The site on this FKBP-type peptidyl-prolyl cis-trans isomerase from Flavicella poses a mixed chemical problem. One part is helical, with leucines and tyrosines set among polar side chains. The other is made of loops, where exposed backbone lies beside both acidic and basic residues. A binder has to cover the greasy surface while replacing the hydrogen bonds that polar groups otherwise make with water.

The binder here is an antibody Fv. Its residues are marked HC (heavy chain) or LC (light chain), numbered sequentially along each chain, and unmarked residues belong to the target. All structures and binding outcomes below are computer predictions, not measurements.

Target: MRVSIFFLCFVFLYSCKDLEPRKPVNLPKKSELQQSIELNKQLFGYEQELIEQYIKLDTLYSYTNSHKGFWYSYIHKKEKGVTPVKGNTVTFEQEILALDGTVLYDKDRIGQRKYVVDKEHITKGLKEGIKLMKVGEEMKFIFSSFVAFRMNGDNEGIIRENEPVICKLKLIEINNN

Starting Fv: VH: EVKLLESGPGLVAPSESLSITCTISGFSFDLAIISWIRQPPGKGLEWLGVILPFNLKFFNSLFKSRLSITRDNSKSQVFLEMDSLQTDDTAMYYCAKTTIQGTLDYWGQGTSVTVSS VL: EIVMTQSPKFMSTSIGDRVNITCKATQNIKRYLTWYQQKPGQSPQALIFLASSRHTGVPARFTGSGSGTDFTLTINNVKSEDLADYFCLQSYDYPYTFGSGTKLEIK

Co-folded model of the target and the binder:
């Protein structure tokens, strides 16, 4: 004589708001290091495409690739003059814009800057870009984030992480000492 | 001058899909960043999502499973699609030009969407 | 995801008064905060971006202050046309999030 005890029904209550689509089958996760390397490659490629598209659309200027992480064009070019060398003190004005044309820092906010070439800390882009300039020239630079404010942005939080910038520079003076 | 104009269906039945078009002029569209925002009647603003150049997209997590945002650069248009509408999806829907720093500096006039039987 | 706590929810004031509206973020958002004004029947308009910069055409009586987690919109010398809803928006990280809003009424 068999006696079967029948058990236990679980009642599950679902609301329509709690229903989720079926998730895909999970693949093995890559290491955190490999995921970080892949993300950095994607971010670098995306920044390059933005800069290239900006240059294409900015038909008023003819840009030269420096191959040092920035591009430049002349707003006002001088045919003759000397460029800064190590140890020179330069005086310059600048304006910094986002790629969408938003003014992040105007020249009144920055004021005139003095910089001793290769003797003081400055962004890599400005360090190399200033060396191209003659007194009285105005230049338009496009700096990749890697030669500008990099992955942390600026100290005031106006320039974002990994943001390329447009920099309009005017070289006012070169002093030898 | 920068202009944005939303165009949508007005009335949608529950469980159906919403499709809204944002038509844009007065700035370079290829580098444009466009956000979608909604406002239920008498309530605050809800950020829905954004589309960046080269089809990079981000969504509000509450809506991510039922939102799609796409762009057509040749037409200067951005499209919002939302599936499985409910009556609480009734709202004014806006598109806005977004600066790189994330300011919604130019808004469309909005299009009213009512979800009702 | 970053929560923006906006206060007050409602405010009634008189012409000529000074009004303060606050937003607090659940984390450091640097200066990536924008204040919007929405007049009755209109789309929102940007007032103050990057915490303290006035948008084009905004009167000087509107000022923004703060950084990090605590932000204030100040309206000096309130005028009848300032009757509106006011919202903050953080744009430090996705998803962007609005404050709940402040309805400003003029007595």

Each mutant is built on, and compared with, the best design so far, which I call the reference.

HC L56V and Q101V with LC K30Q and Y92W is expected to be a weaker binder than the starting design. In the reference, HC L56 rests on Y46, LC K30 lies against G157, and LC Y92 bonds to R160 through its backbone. HC Q101 covers L104 and hydrogen bonds to R160 and E163. Valine has no polar side chain to offer E163, a plausible cost, but the mutant yields no reliable structure to check.

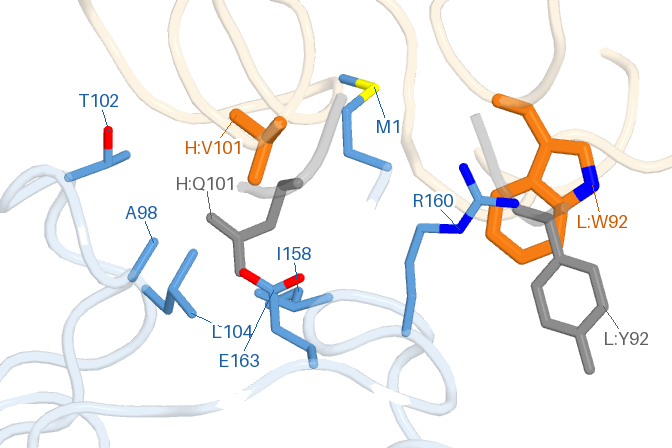
HC Q101V and LC Y92W near target L104, R160 and E163, with old side chains gray, new ones orange and target residues blue. These views use one predicted model apiece and draw its polar contacts as dashes; the discussion ignores those that don't recur across predictions.

HC D30Y and I100V with LC K30N and Y32S scores far below the reference. HC D30 normally hydrogen bonds to Q53, and HC I100 fits against L99 and D100. LC Y32 leans on I158 and R160 while bonding to the backbone of that loop. Serine keeps a hydroxyl but lacks the ring and the reach. The mutant's placement is too uncertain to single out a cause.

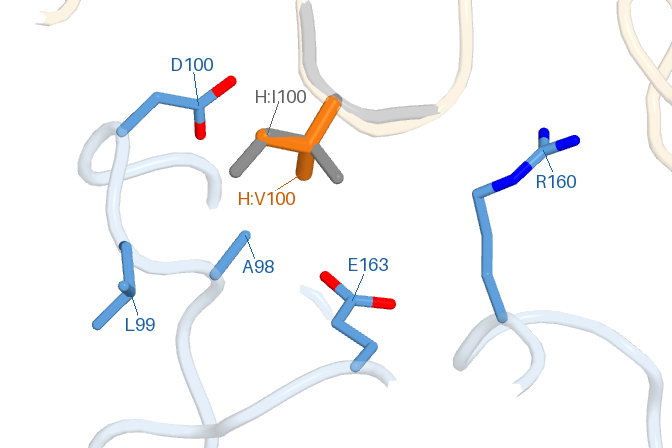
HC I100V, overlaid on the reference pose, with target A98, L99 and D100.

The combination of HC L56T, T99W and I100Y is expected to hurt badly. It shortens the side chain facing Y46 and puts two large rings into CDR-H3, where HC T99 only grazes D100 and T102 and HC I100 already meets L99. Crowding is a reasonable guess, though the model cannot settle on a bound arrangement.

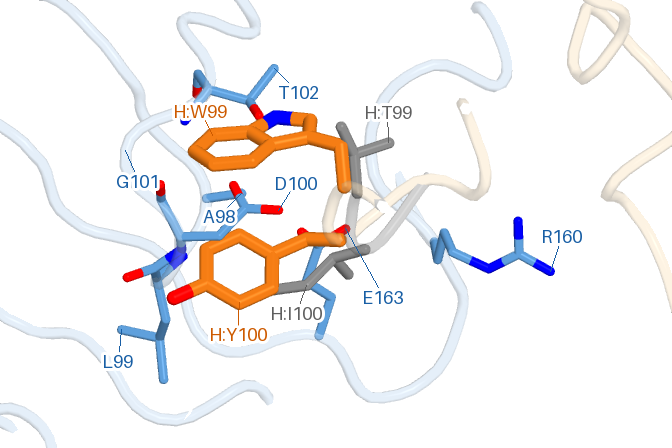
HC T99W and I100Y, overlaid on the reference pose, with target L99, D100 and T102.

HC P53Y with LC Y32D and S91Y also scores far below the reference. HC P53 sits against L50 with its backbone bonded to Y46, while LC Y32 and S91 both engage R160. An aspartate might seem a good partner for that arginine, but it gives up the tyrosine's broad contact with the loop. Again there is no dependable complex to inspect.

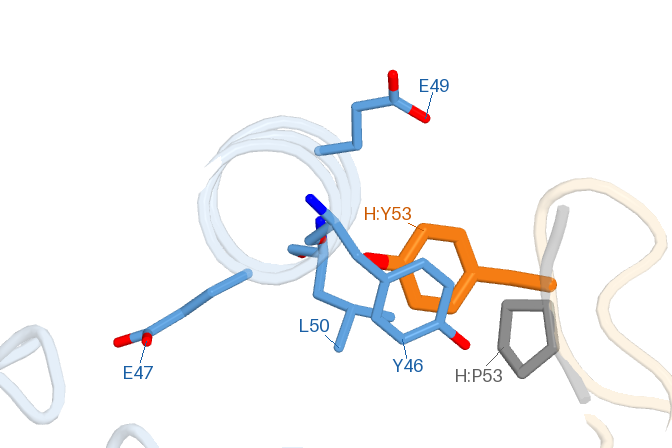
HC P53Y, overlaid on the reference pose, with target Y46, E49 and L50.

HC I33Y with LC S53R and P95L is expected to be a stronger binder. None of the three original residues touches the target consistently. The Fv shifts, and LC R53 reaches the backbone of V103 and L104, while the other two still make no steady contact. Arginine's long side chain and spread of hydrogen bond donors suit exposed carbonyls, which may outweigh the nearby positive charge of R109. Its share of the gain is not isolated, and all three substitutions enter the reference.

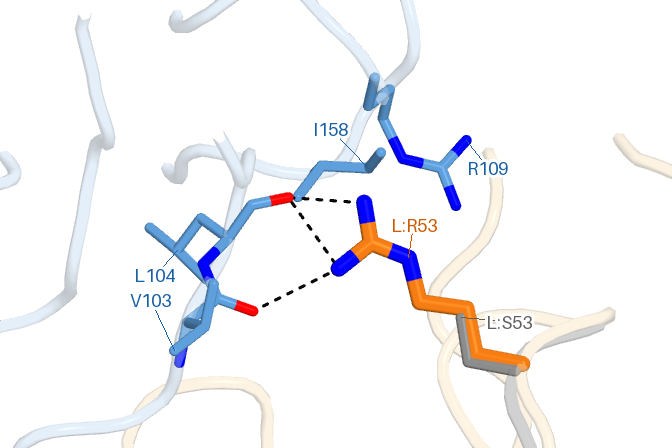
LC S53R with target V103, L104 and R109.

HC I100N with LC Y32F, R53H and S91D scores below this new reference. HC N100 keeps the backbone bonds to D100 and R160 but lets go of L99. LC F32, lacking a hydroxyl, no longer bonds to the loop backbone, and LC H53 trades V103 and L104 for a hydrogen bond to R109. LC D91 does form a salt bridge with R160, apparently too little to cover the losses.

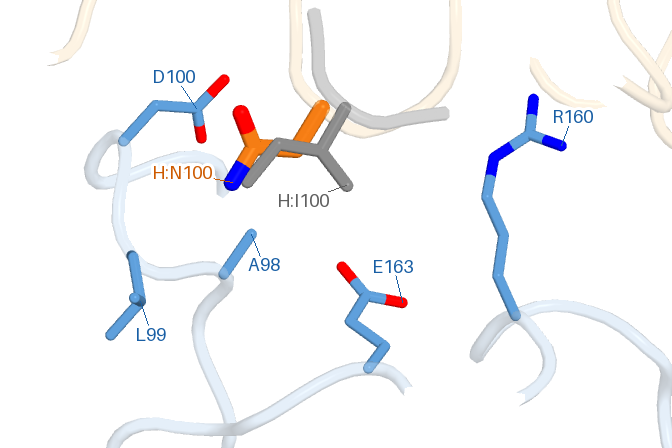
HC I100N with target L99, D100 and R160.

Combining HC I100L and Q101R with LC H55F and Y92S is expected to help. HC L100 keeps the old contacts and extends to A98. HC R101 stays on L104, turns the hydrogen bond with E163 into a salt bridge, and picks up the backbone of I158, despite sitting close to the like-charged R160. LC S92 preserves the backbone bond to R160, so that bond needs no ring, and LC position 55 stays off the target. The contacts point to CDR-H3 without proving it responsible. All four are carried forward.

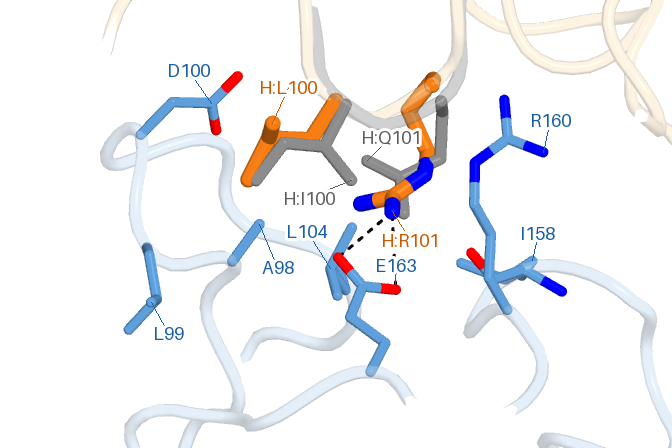
HC I100L and Q101R with target A98, L99, L104, I158, R160 and E163.

LC D93S, on its own, scores above the reference. The aspartate only brushes R160 and the serine only brushes S36, so local contacts explain little. Elsewhere, HC L52 gains L39, and HC L56 gains L39 and L43. Hydrogen bonds are lost from HC D30 to Q53, HC P53 to Y46, and LC Y32 to the R160 backbone. My reading is that the Fv settles differently, and burying the helix's leucines is worth more than those bonds. LC S93 joins the reference.

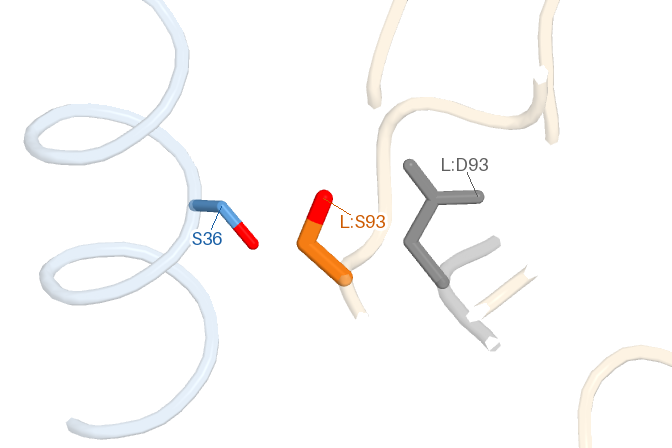
LC D93S beside target S36.

With HC F54W alone, the Fv is expected to be a much weaker binder. The phenylalanine lies across Y46, E49, L50 and Q53, whereas tryptophan misses Y46. Its neighbors suffer too: HC P53 leaves L50, and HC L52 and L56 leave L39. The larger ring probably disturbs how CDR-H2 sits along the helix, and a new salt bridge from LC K30 to E161 does not rescue it.

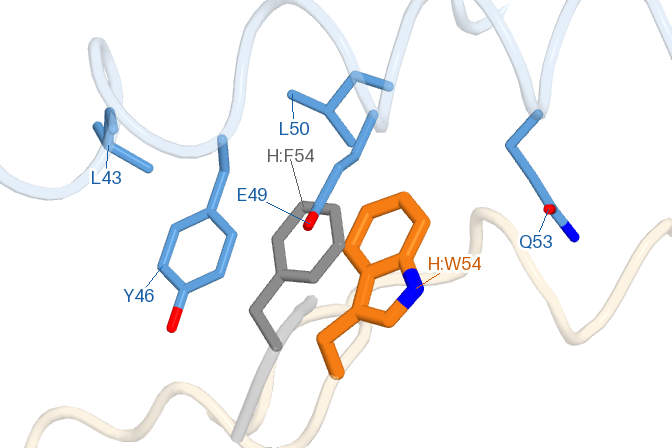
HC F54W with target Y46, E49, L50 and Q53.

LC K30H scores about level with the reference, which stays as it is. Lysine rests on G157, histidine merely skims E156, and HC L31 picks up L50 elsewhere. The lysine's contact seems to contribute little, or else the small changes cancel.

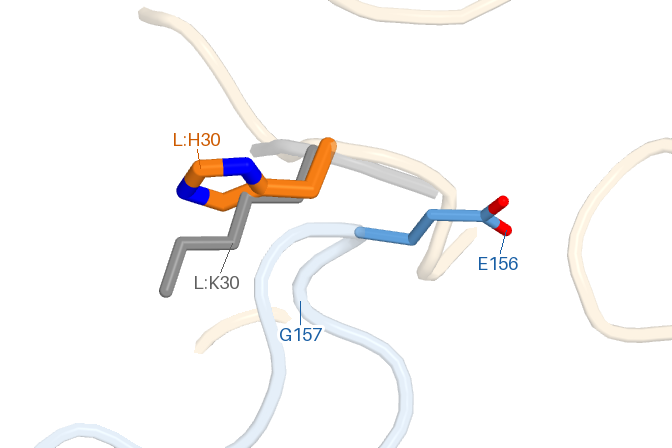
LC K30H with target E156 and G157.

LC L50T, S92D and Y94H together are expected to hurt considerably. In the reference, LC Y94 lies along S36, L39 and N40, hydrogen bonding to N40 and, through its backbone, to S36. Histidine retains only a faint touch on L39, and HC L52 and L56 lose that leucine too. LC D92 keeps its backbone bond to R160 but brings negative charge near E161. Either could outweigh the closer fit of LC T50 against I158.

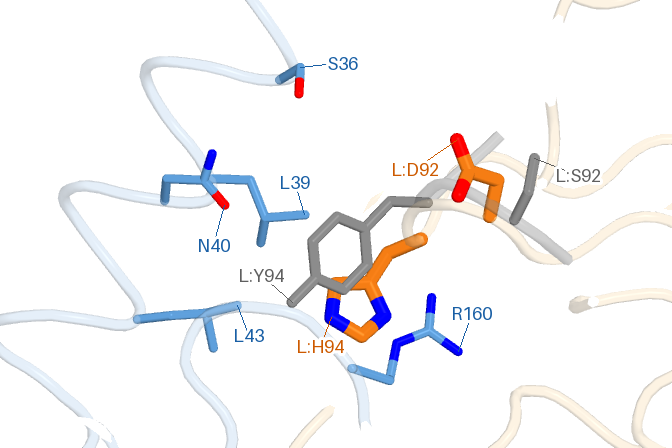
LC Y94H and S92D with target S36, L39, N40 and R160.

HC L56T with LC R31T, Y32F and L50Y scores far below the reference. By now HC L56 spans L39, Q42, L43 and Y46, a largely nonpolar patch that a short, polar threonine should cover poorly. The LC substitutions all border I158, and Y32F removes the hydroxyl available to the G157 and I158 backbone. With no trustworthy structure for the mutant, these remain possible explanations.

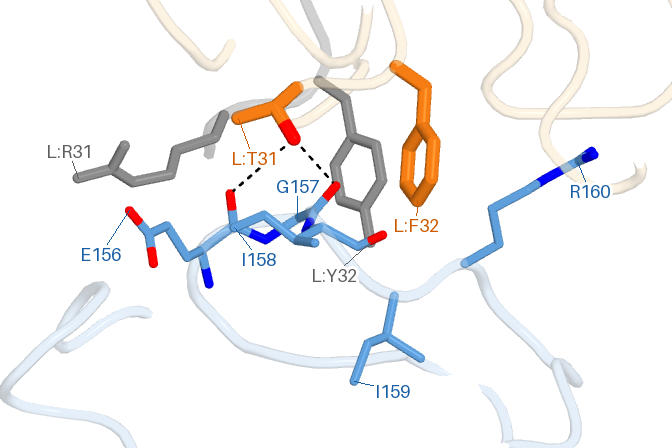
LC Y32F and R31T with target G157, I158 and R160.

A much weaker binder is expected from HC F54Y with LC F49Y and Y94L. HC Y54 holds Y46 and E49 but loses L50 and Q53. LC L94 keeps only L39, giving up S36 and N40, while LC position 49 remains marginal near T102. Contacts from HC L52, L56 and F58 thin out as well. Both substitutions facing the helix reduce coverage, so I would not blame either alone.

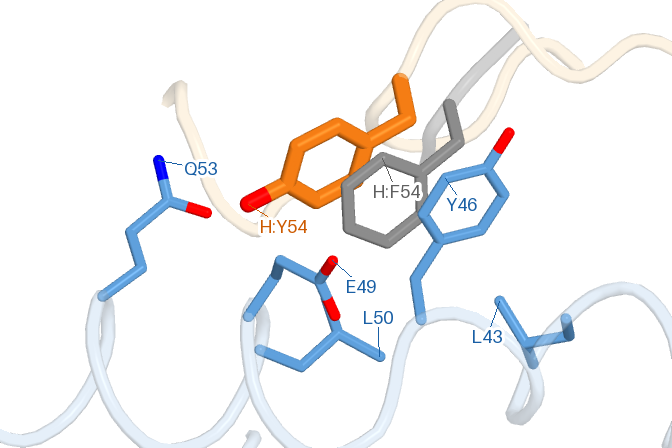
HC F54Y with target Y46, E49, L50 and Q53.

LC K30N, Y32R and R53K together score well below the reference, a large drop. LC N30 hardly reaches G157. LC R32 still bonds to the loop backbone and gains a salt bridge with E161, but it leaves I158 and puts positive charge beside R160. LC K53 keeps the unfavorable proximity to R109 without arginine's bonds to V103 and L104. The Fv also shifts, and HC L52 and L56 come off L39.

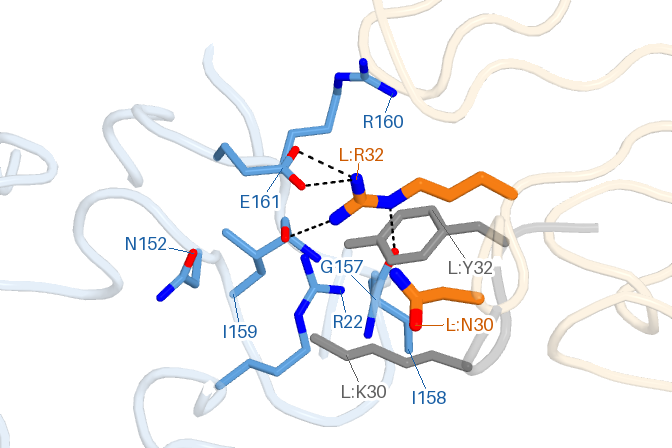
LC Y32R and K30N with target G157, I158, R160 and E161.

The single substitution HC R101K is expected to hurt severely. Lysine retains the L104 contact, the bond to the I158 backbone and the E163 salt bridge. However, the backbones of both HC K101 and L100 lose their hydrogen bonds to R160, and HC F54 slips off Q53. Positive charge is evidently not enough. Arginine's flat guanidinium group may hold CDR-H3 where its backbone can meet R160.

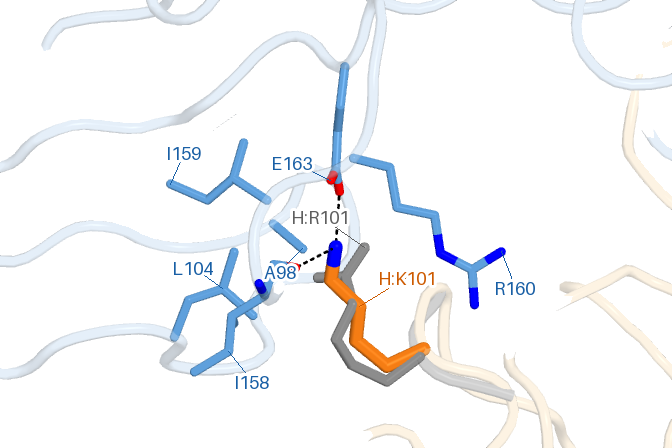
HC R101K with target L104, I158, R160 and E163.

HC F54L with LC Y32W, R53E and S91Y is expected to be a far weaker binder. HC L54 reaches only Y46. LC W32 covers G157 through R160 but makes none of the tyrosine's hydrogen bonds. LC E53 finds no steady partner, even though its charge complements R109, while LC Y91 keeps the backbone bond to R160. In the shifted complex HC Y33 gains Y46, but HC L31 loses Y54 and L57. With so much changing, the cause cannot be pinned down.

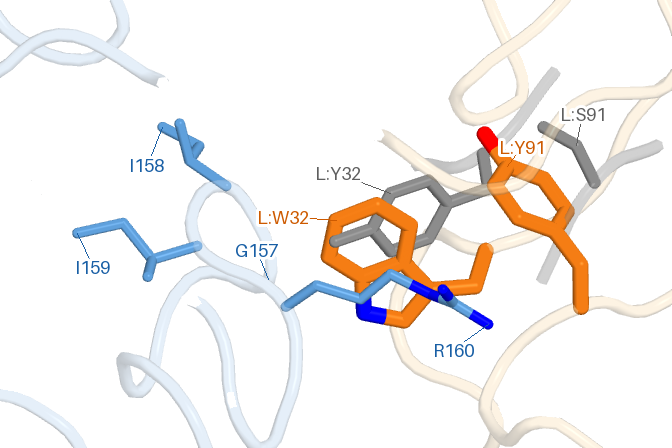
LC Y32W and S91Y with target G157, I158, I159 and R160.

HC L31W and T99R with LC Y94R scores far below the reference. HC L31 normally nestles against Q53, Y54 and L57, where tryptophan may be too bulky. The arginines replace a threonine that skirts D100 and T102 and the tyrosine lying on S36, L39 and N40. No convincing complex emerges, so their separate effects are unknown.

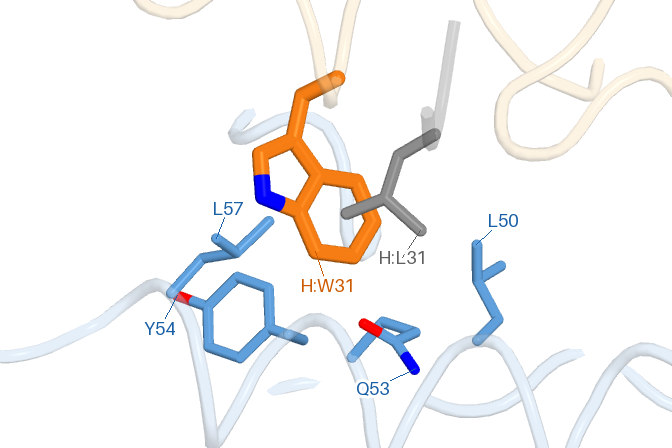
HC L31W with target L50, Q53, Y54 and L57.

The best design overall is the reference reached with LC D93S. It carries HC I33Y, I100L and Q101R and LC S53R, H55F, Y92S, D93S and P95L. It is expected to be a much stronger binder than the start, and its interface is modelled with confidence.

Final Fv: VH: EVKLLESGPGLVAPSESLSITCTISGFSFDLAYISWIRQPPGKGLEWLGVILPFNLKFFNSLFKSRLSITRDNSKSQVFLEMDSLQTDDTAMYYCAKTTLRGTLDYWGQGTSVTVSS VL: EIVMTQSPKFMSTSIGDRVNITCKATQNIKRYLTWYQQKPGQSPQALIFLASRRFTGVPARFTGSGSGTDFTLTINNVKSEDLADYFCLQSSSYLYTFGSGTKLEIK

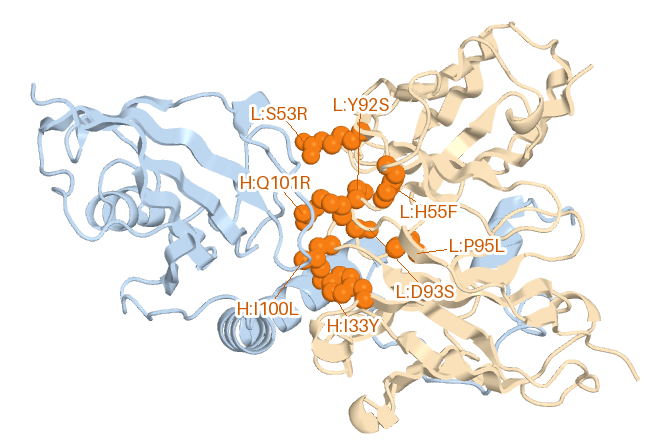
The final complex, with the target pale blue, the binder pale orange and side chains that differ from the start as orange spheres.

Along the helical face, the predictions favor continuous nonpolar coverage. That means leucines at HC 52 and 56 for the patch around L39, leucine at HC 31 for Y54 and L57, and phenylalanine at HC 54 across Y46 and L50, where tryptophan alone is costly. Tyrosine at LC 94 both covers L39 and bonds to N40. Next to it, serine is preferred to aspartate at LC 93.

On the loops, they favor leucine at HC 100 against A98 and L99, and arginine at HC 101 for E163 and the I158 backbone. Arginine at LC 53 and tyrosine at LC 32 supply further bonds to exposed target backbone, while R160 is held by the binder's backbone at HC 100 and 101 and LC 91 and 92. LC 30 tolerates histidine. The preferences at HC 54, HC 101 and LC 93 have support from single substitutions, whereas the other preferences rest on combined mutants and modelled contacts.

The predictions argue against treating lysine as a stand-in for arginine, enlarging side chains that already fit, and chasing a new salt bridge at the expense of helix coverage or backbone hydrogen bonds.